# A nanobody against a YlmC/YmxH sporulation protein

A phenylalanine on one of the target's strands marked this site, offering an aromatic ring for packing and a backbone for hydrogen bonding. The target was a clostridial YlmC/YmxH family sporulation protein, and the binder was a nanobody. Every structure and binding outcome here came from computation rather than experiment.

Target sequence: MNLNDILRIIYTVGVFILRYCHLRQKQVINLIDGARLGCISDLILDECSGRICAIAVPMPCNSFLGVFYTKQIVIPFGNIVKFGDDTVLVEVDVSLCETVK

Starting nanobody: EVQLVESGGGLVQPGGSLRLSCAASGRTSSTLFMAWFRQAPGQEREFVAGIRWLSGSTLYADSVRGRFTNSRDNSKNTLYLQMNSLRAEDTAVYYCAAGGYVEFDGDDYILVMDYWGQGTLVTVSS

In silico complex, binder last:
């Protein structure tokens, strides 16, 4: 583990190639309360490094026309625990998450 | 912005105990993996112990497992490292860090530590 270079330390043990369409199919599960937060609807990247800074999941917005997904809950990289085959596991307090349109 | 301040370092005899503290300020939902690293003179900085803040789940380097205990106090926003059965090879500057730890299937992982403290010196000598 080489920690000498920067304010950030990045370790990877392989090359992962994921198509975004397949990533979007994974169910996001909050390990704190077991909630199913839906599927990834957007990625927020660091444009210099290409690293994922956050994922976004839809936030339901109820109206007289039904449920709409006009906002997204932003889940930072630091809240992600695991990218699994069928799931993305997170530990997040949803009330503290930023929302975006 | 997260700011991390370590304290509790000092001089201790072999076999002794010491408790380090890391006070975190400005912590947000994005800094939920916190960890201790250490660096002895002439050595690379190495992982010691980590904790997932919300669940309390802990990780330890093999060299400290069973001797060190990582814990946190949510009300004080403070990370602790209880170090028991200290040895001369535990002498190092200890750093508090905050970031993320993401696992993948097949034992692969990404560890990114965005924020670092200034460090606190622990010296184990007779």
């Amino acid at each position: 583990m080489n920690l000498n270079d920067i304010l950030r330390i990045i370790y990877t043990v392989g090359v992962f190639i994921l198509r975004y369409c397949h990533l979007r199919q994974k169910q996001v599960i909050n390990l704190i309360d077991g909630a199913r937060l839906g599927c990834i609807s957007d990625l927020i990247l660091d444009e210099c490094s290409g690293r994922i800074c956050a994922i976004a999941v839809p936030m339901p917005c109820n109206s007289f026309l039904g449920v709409f997904y006009t906002k997204q809950i932003v889940i930072p990289f630091g809240n992600i625990v695991k990218f699994g085959d069928d799931t993305v596991l997170v530990e997040v307090d949803v009330s503290l998450c930023e929302t975006v349109k | 912005e997260v700011q991390l301040v370590e304290s509790g370092g000092g001089l201790v005899q072999p076999g002794g105990s010491l408790r380090l503290s890391c006070a975190a300020s400005g912590r947000t939902s994005s800094t939920l993996f916190m960890a201790w690293f250490r660096q002895a003179p002439g050595q690379e900085r190495e992982f010691v112990a980590g904790i997932r803040w919300l669940s309390g789940s802990t990780l330890y380097a093999d060299s400290v497992r069973g001797r060190f205990t990582n814990s946190r106090d949510n009300s004080k926003n403070t990370l602790y490292l209880q170090m028991n059965s200290l040895r001369a090879e535990d002498t190092a500057v200890y750093y508090c860090a905050a970031g993320g730890y993401v696992e993948f299937d097949g034992d692969d992982y990404i560890l990114v530590m965005d924020y670092w403290g200034q460090g606190t010196l622990v010296t184990v000598s007779s």

Residues were numbered sequentially along each chain, without an antibody scheme. In the starting model, the binder's CDR3 paired with the target backbone at V81 and F83, and again at I9 and Y11. Mutations were made in the binder, each mutant being compared with the template, the best design so far.

## R52E/G99L/Y101F/V112R

Introduced into this binder, R52E/G99L/Y101F/V112R was a large setback for predicted binding. R52 in CDR2 had rested on target V81, while CDR3's V112 lay against target R8, I10, R51 and F77. G99 and Y101 only grazed the target. The mutant could not be placed reliably. An arginine beside two target arginines may have been repelled, but no mutation was isolated.

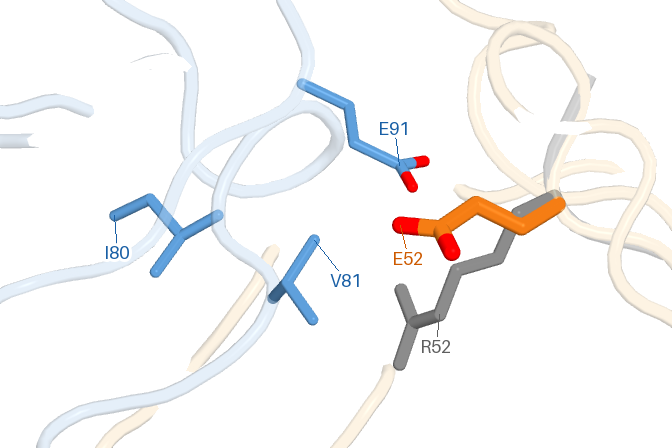
R52E overlaid on the template pose near target I80, V81 and E91, with the old side chain gray, the new orange and the target blue. Only one of the repeated predictions is pictured each time, with dashes for its possible hydrogen bonds; the description keeps to bonds found in a majority of the models.

## V102L/V112D/M113F/D114A

V102L/V112D/M113F/D114A appeared highly detrimental to predicted binding. In CDR3, V102 had sat among target F77, I80 and F83, M113 had paired with the backbone of target I9, and D114 had formed a salt bridge with target R8. No credible complex emerged. Removing that bridge and charging the partly hydrophobic surroundings of position 112 were both plausible costs.

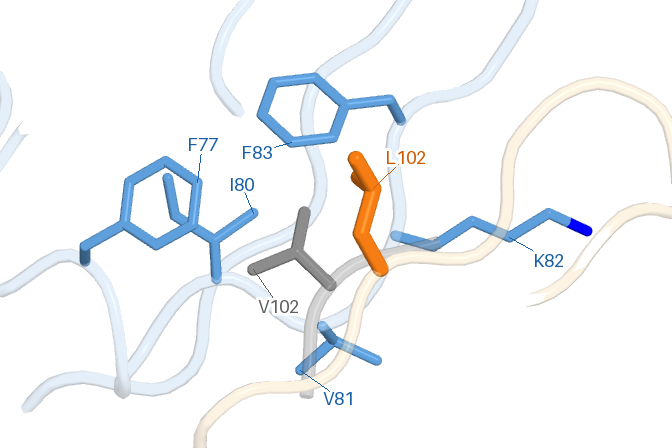
V102L beside target F77, I80 and F83.

## S29P/S55V/F104L/D114E

With S29P/S55V/F104L/D114E, the binder was expected to bind much worse. CDR1's S29 had made a backbone hydrogen bond to target N79, CDR2's S55 had bonded to target E91, and CDR3's F104 had touched target F16 and F83. Valine lacks serine's hydroxyl and leucine offers less surface than phenylalanine, though the uncertain pose left the cause open.

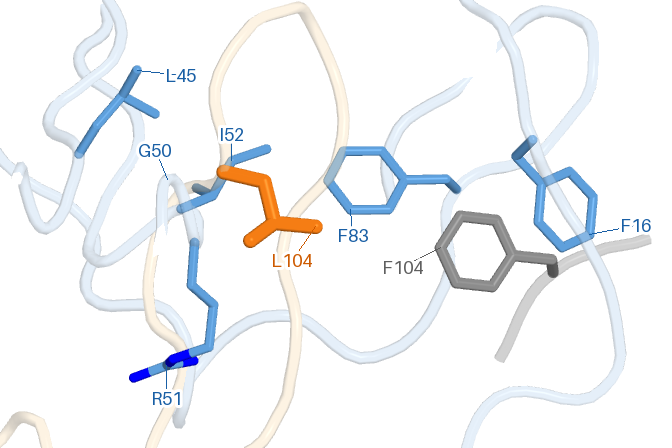
F104L overlaid on the template pose near target F16 and F83.

## V102F

The V102F mutant seemed, in the model, to bind far less strongly than the template. Valine's contacts with target F77, I80 and F83 gave way to an unresolved pose. A phenyl ring suits such neighbors chemically, so the difficulty may have been accommodating it in this template.

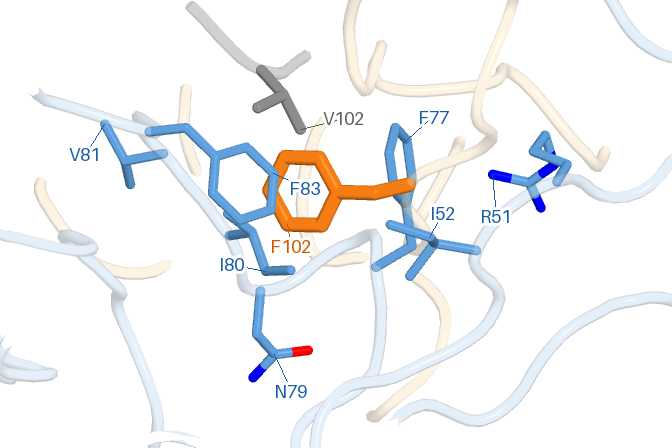
V102F overlaid on the template pose near target F77, I80 and F83.

## S29R/L32Y/L54G/D108E

S29R/L32Y/L54G/D108E was a major setback for modelled binding. CDR1's L32 had brushed target G78, N79 and E91, CDR2's L54 had leaned on target I32 and E91, and CDR3's D108 had met target V13 and F16. The mutant found no dependable placement. Extra bulk in CDR1 or the missing leucine at 54 could have contributed.

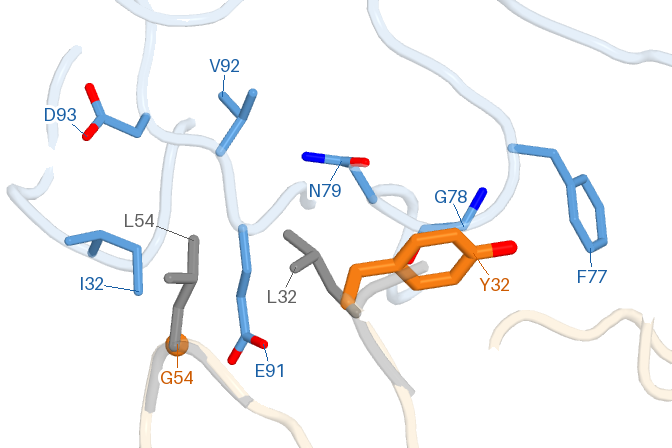
L32Y and L54G overlaid on the template pose near target I32, N79 and E91.

## L54V

L54V appeared strongly detrimental to computed binding, leaving the pose in doubt. Valine is hydrophobic like leucine but shorter, and perhaps could not reach target I32 and E91 from CDR2.

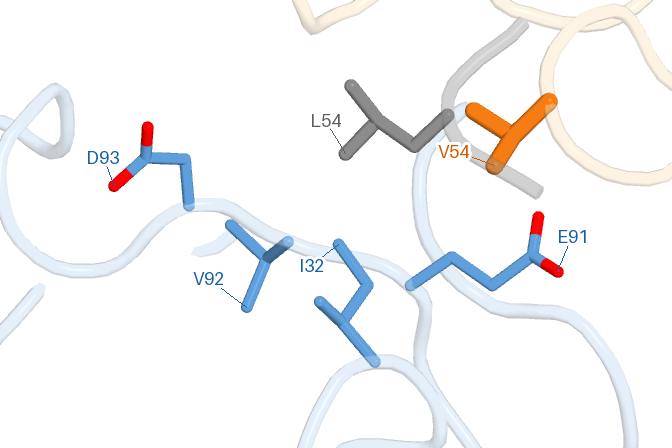
L54V beside target I32, E91 and V92.

## Y101E

Once Y101E was made, the binder was predicted to bind much worse. The CDR3 tyrosine had only skimmed target I80 and V81, so its contacts did not explain the loss of a reliable pose. The ring may have supported the loop itself.

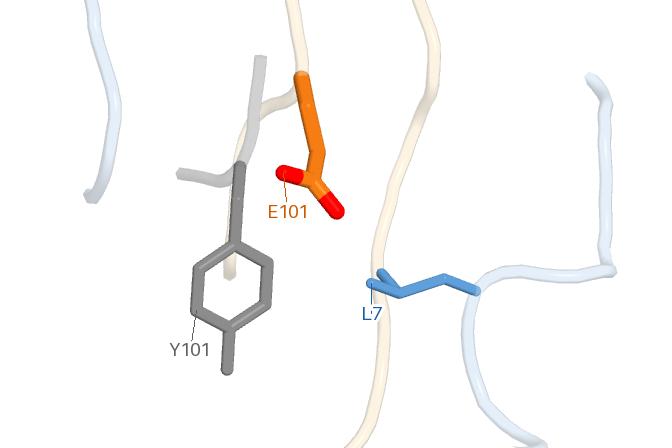
Y101E with target L7.

## D108Q

The D108Q mutant was modelled as binding far less strongly than the template, with no settled pose. The CDR3 aspartate had touched target V13 and F16 without a salt bridge, and those contacts offered no clear reason for the drop.

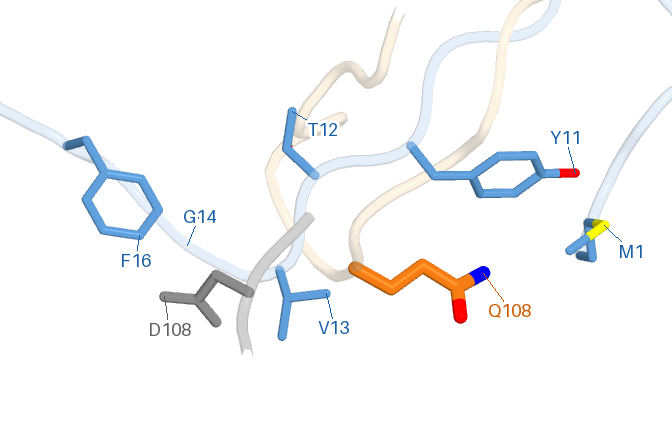
D108Q overlaid on the template pose near target V13 and F16.

## R52S/L54Q/Y109F/Y115R

R52S/L54Q/Y109F/Y115R was a severe setback for predicted binding. In CDR3, Y109 had lain on target Y11 and V13, whereas Y115 had no lasting contact. The complex became uncertain. Shortening R52 and making L54 polar may have weakened CDR2's hold on target V81 and I32, although the CDR3 mutations could also have mattered.

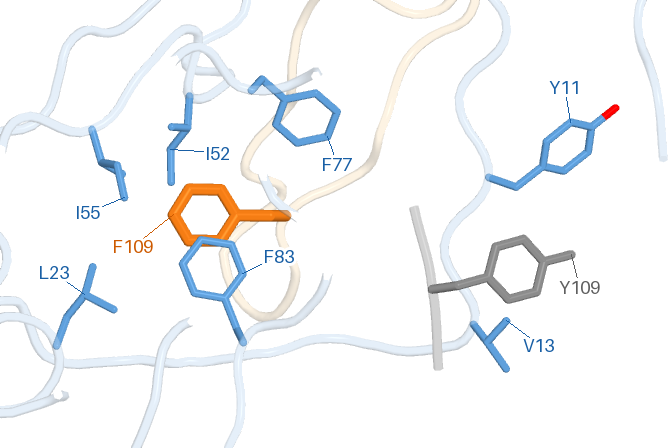
Y109F overlaid on the template pose near target Y11 and V13.

## L32G

L32G appeared highly beneficial to predicted binding, and this mutant became the template. The glycine in CDR1 still grazed target G78 and N79 but no longer reached E91. Elsewhere, binder D114 gained a salt bridge with target R51, and framework W116 stopped packing against target L7. Since glycine added no contact, removing the side chain probably let the loops settle differently.

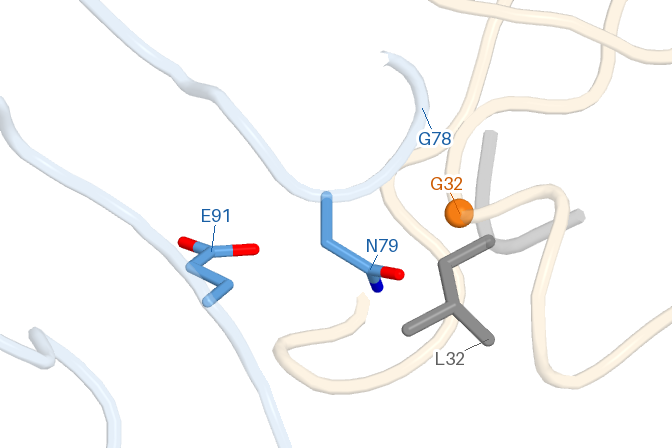
L32G beside target G78, N79 and E91.

## L111F

With L111F, the binder was expected to bind about equally well, and the template stood. Both CDR3 residues lay against target Y11 and hydrogen-bonded to it backbone to backbone, an interaction that needs no particular side chain.

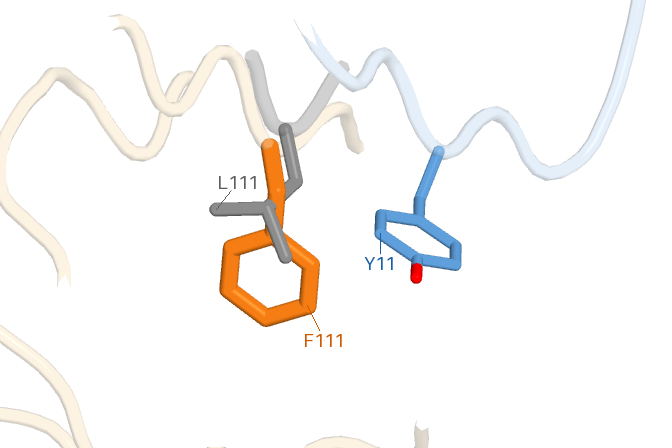
L111F beside target Y11.

## V102F on the L32G template

The V102F mutant was computed to bind far less strongly than the new template. Valine had still nestled against target F77, I80 and F83, and its replacement again yielded no trustworthy pose. L32G alone was apparently not enough to accommodate the ring.

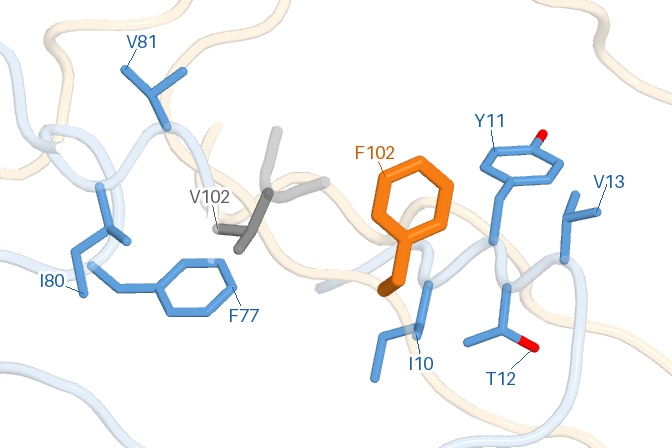
V102F overlaid on the template pose near target F77, I80 and V81.

## V102F/F104M/D108F/Y109L

V102F/F104M/D108F/Y109L was a large setback for modelled binding, and the pose was indeterminate. In this template, D108 had only grazed target V13 and G14, while Y109 rested on V13 and paired with its backbone. F104M removed the ring that had met target F16 and F83. V102F had been as damaging alone, so the other CDR3 mutations could not be judged.

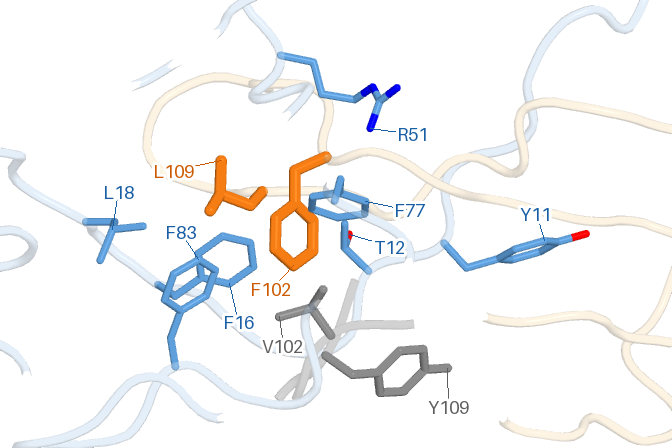
V102F and Y109L overlaid on the template pose near target Y11, F77 and F83.

## L54V on the L32G template

L54V appeared sharply detrimental to predicted binding here too. The leucine now lay on target I32 and V92, and valine gave no convincing complex. Both templates thus seemed to need leucine's length or shape.

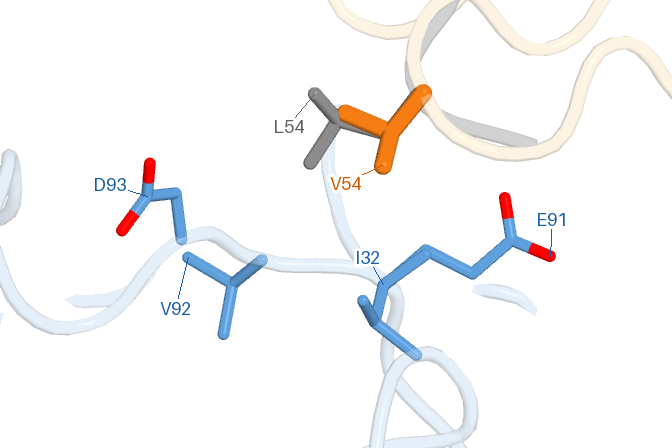
L54V overlaid on the template pose near target I32 and V92.

## Y101P

With Y101P, the binder was expected to bind much worse and could not be positioned with confidence. Tyrosine's glancing contact with target I80 and V81 hardly accounted for this. Proline both removed the aromatic ring and constrained the backbone near CDR3's pairing with the target strand.

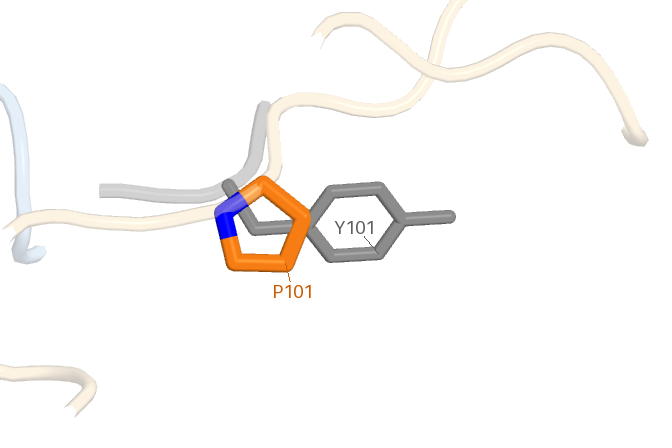
Y101P, with no target residue close enough to be drawn.

## Y101F

The Y101F mutant seemed, by prediction, to bind about as strongly as the template, which was kept. Phenylalanine skimmed target I80 and V81 just as tyrosine had. Set beside the glutamate and proline results, this suggested that the ring mattered and the hydroxyl did not.

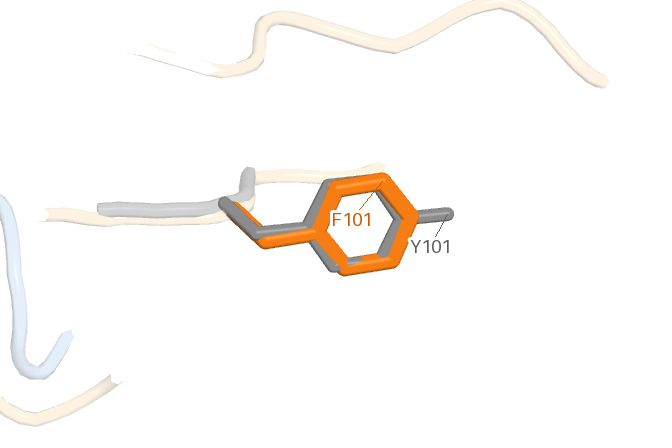
Y101F, with no target residue near enough to show.

## S30P/S57R/V102F/L111F

S30P/S57R/V102F/L111F was an improvement for predicted binding, and all four mutations were carried forward. F102 kept valine's contacts with target F77, I80 and F83 and extended to G78. In CDR1, P30 gave up serine's contact with target P76, while T31 gained hydrogen bonds to target N79. CDR2 position 57 had no stable contact before or after.

F111 lost the pairing with target Y11, binder L54 left target I32, and binder V112 left target F77. This rearrangement may have made room for the ring at 102, but no single mutation could be credited.

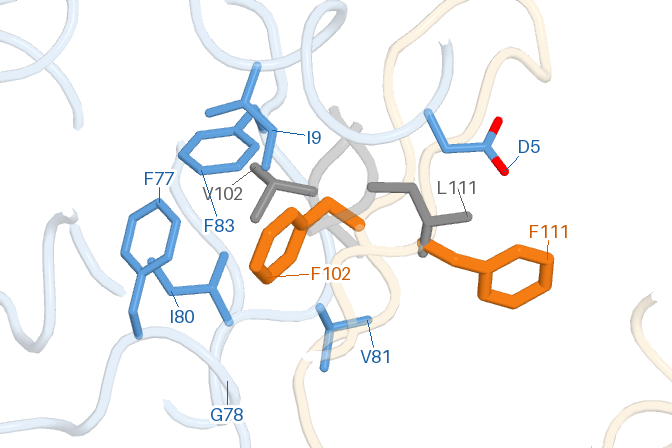
V102F and L111F with target I9, F77, G78, I80 and F83.

## The resulting design

The best design carried S30P/L32G/S57R/V102F/L111F. Its predicted binding was far better than that of the starting nanobody, although the modelled interface was only moderately certain.

Final nanobody: EVQLVESGGGLVQPGGSLRLSCAASGRTSPTGFMAWFRQAPGQEREFVAGIRWLSGRTLYADSVRGRFTNSRDNSKNTLYLQMNSLRAEDTAVYYCAAGGYFEFDGDDYIFVMDYWGQGTLVTVSS

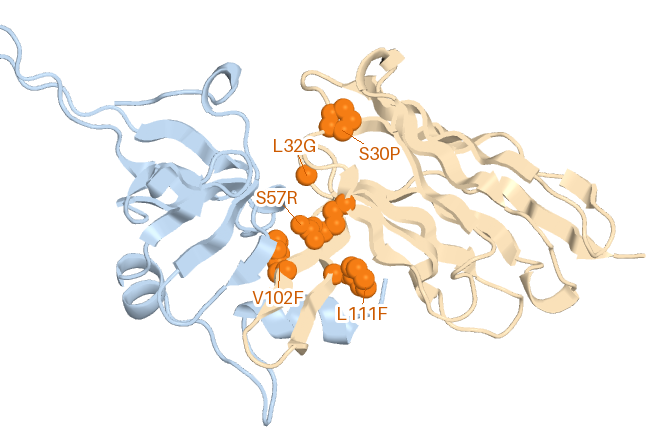
The final complex, with the target pale blue, the binder pale orange and the mutated side chains as orange spheres.

## What the predictions favored

The predictions favored a CDR3 that paired E103 with the backbone of target V81 and F83, flanked by hydrophobic side chains at 102 and 104 for the F77, I80 and F83 patch. Valine served at 102, and phenylalanine was favored only together with S30P/S57R/L111F. Acidic binder residues at 105 and 114 met target K82 and R51.

In CDR2, the models kept R52 against target V81, leucine at 54 against V92, and a hydroxyl at 55 for E91. In CDR1, they preferred glycine to leucine at 32, with T31 bonding to target N79. Position 111 tolerated either leucine or phenylalanine.

The predictions argued against valine at 54, glutamine in place of D108, and replacing the aromatic ring at 101 with glutamate or proline, even though that ring scarcely met the target.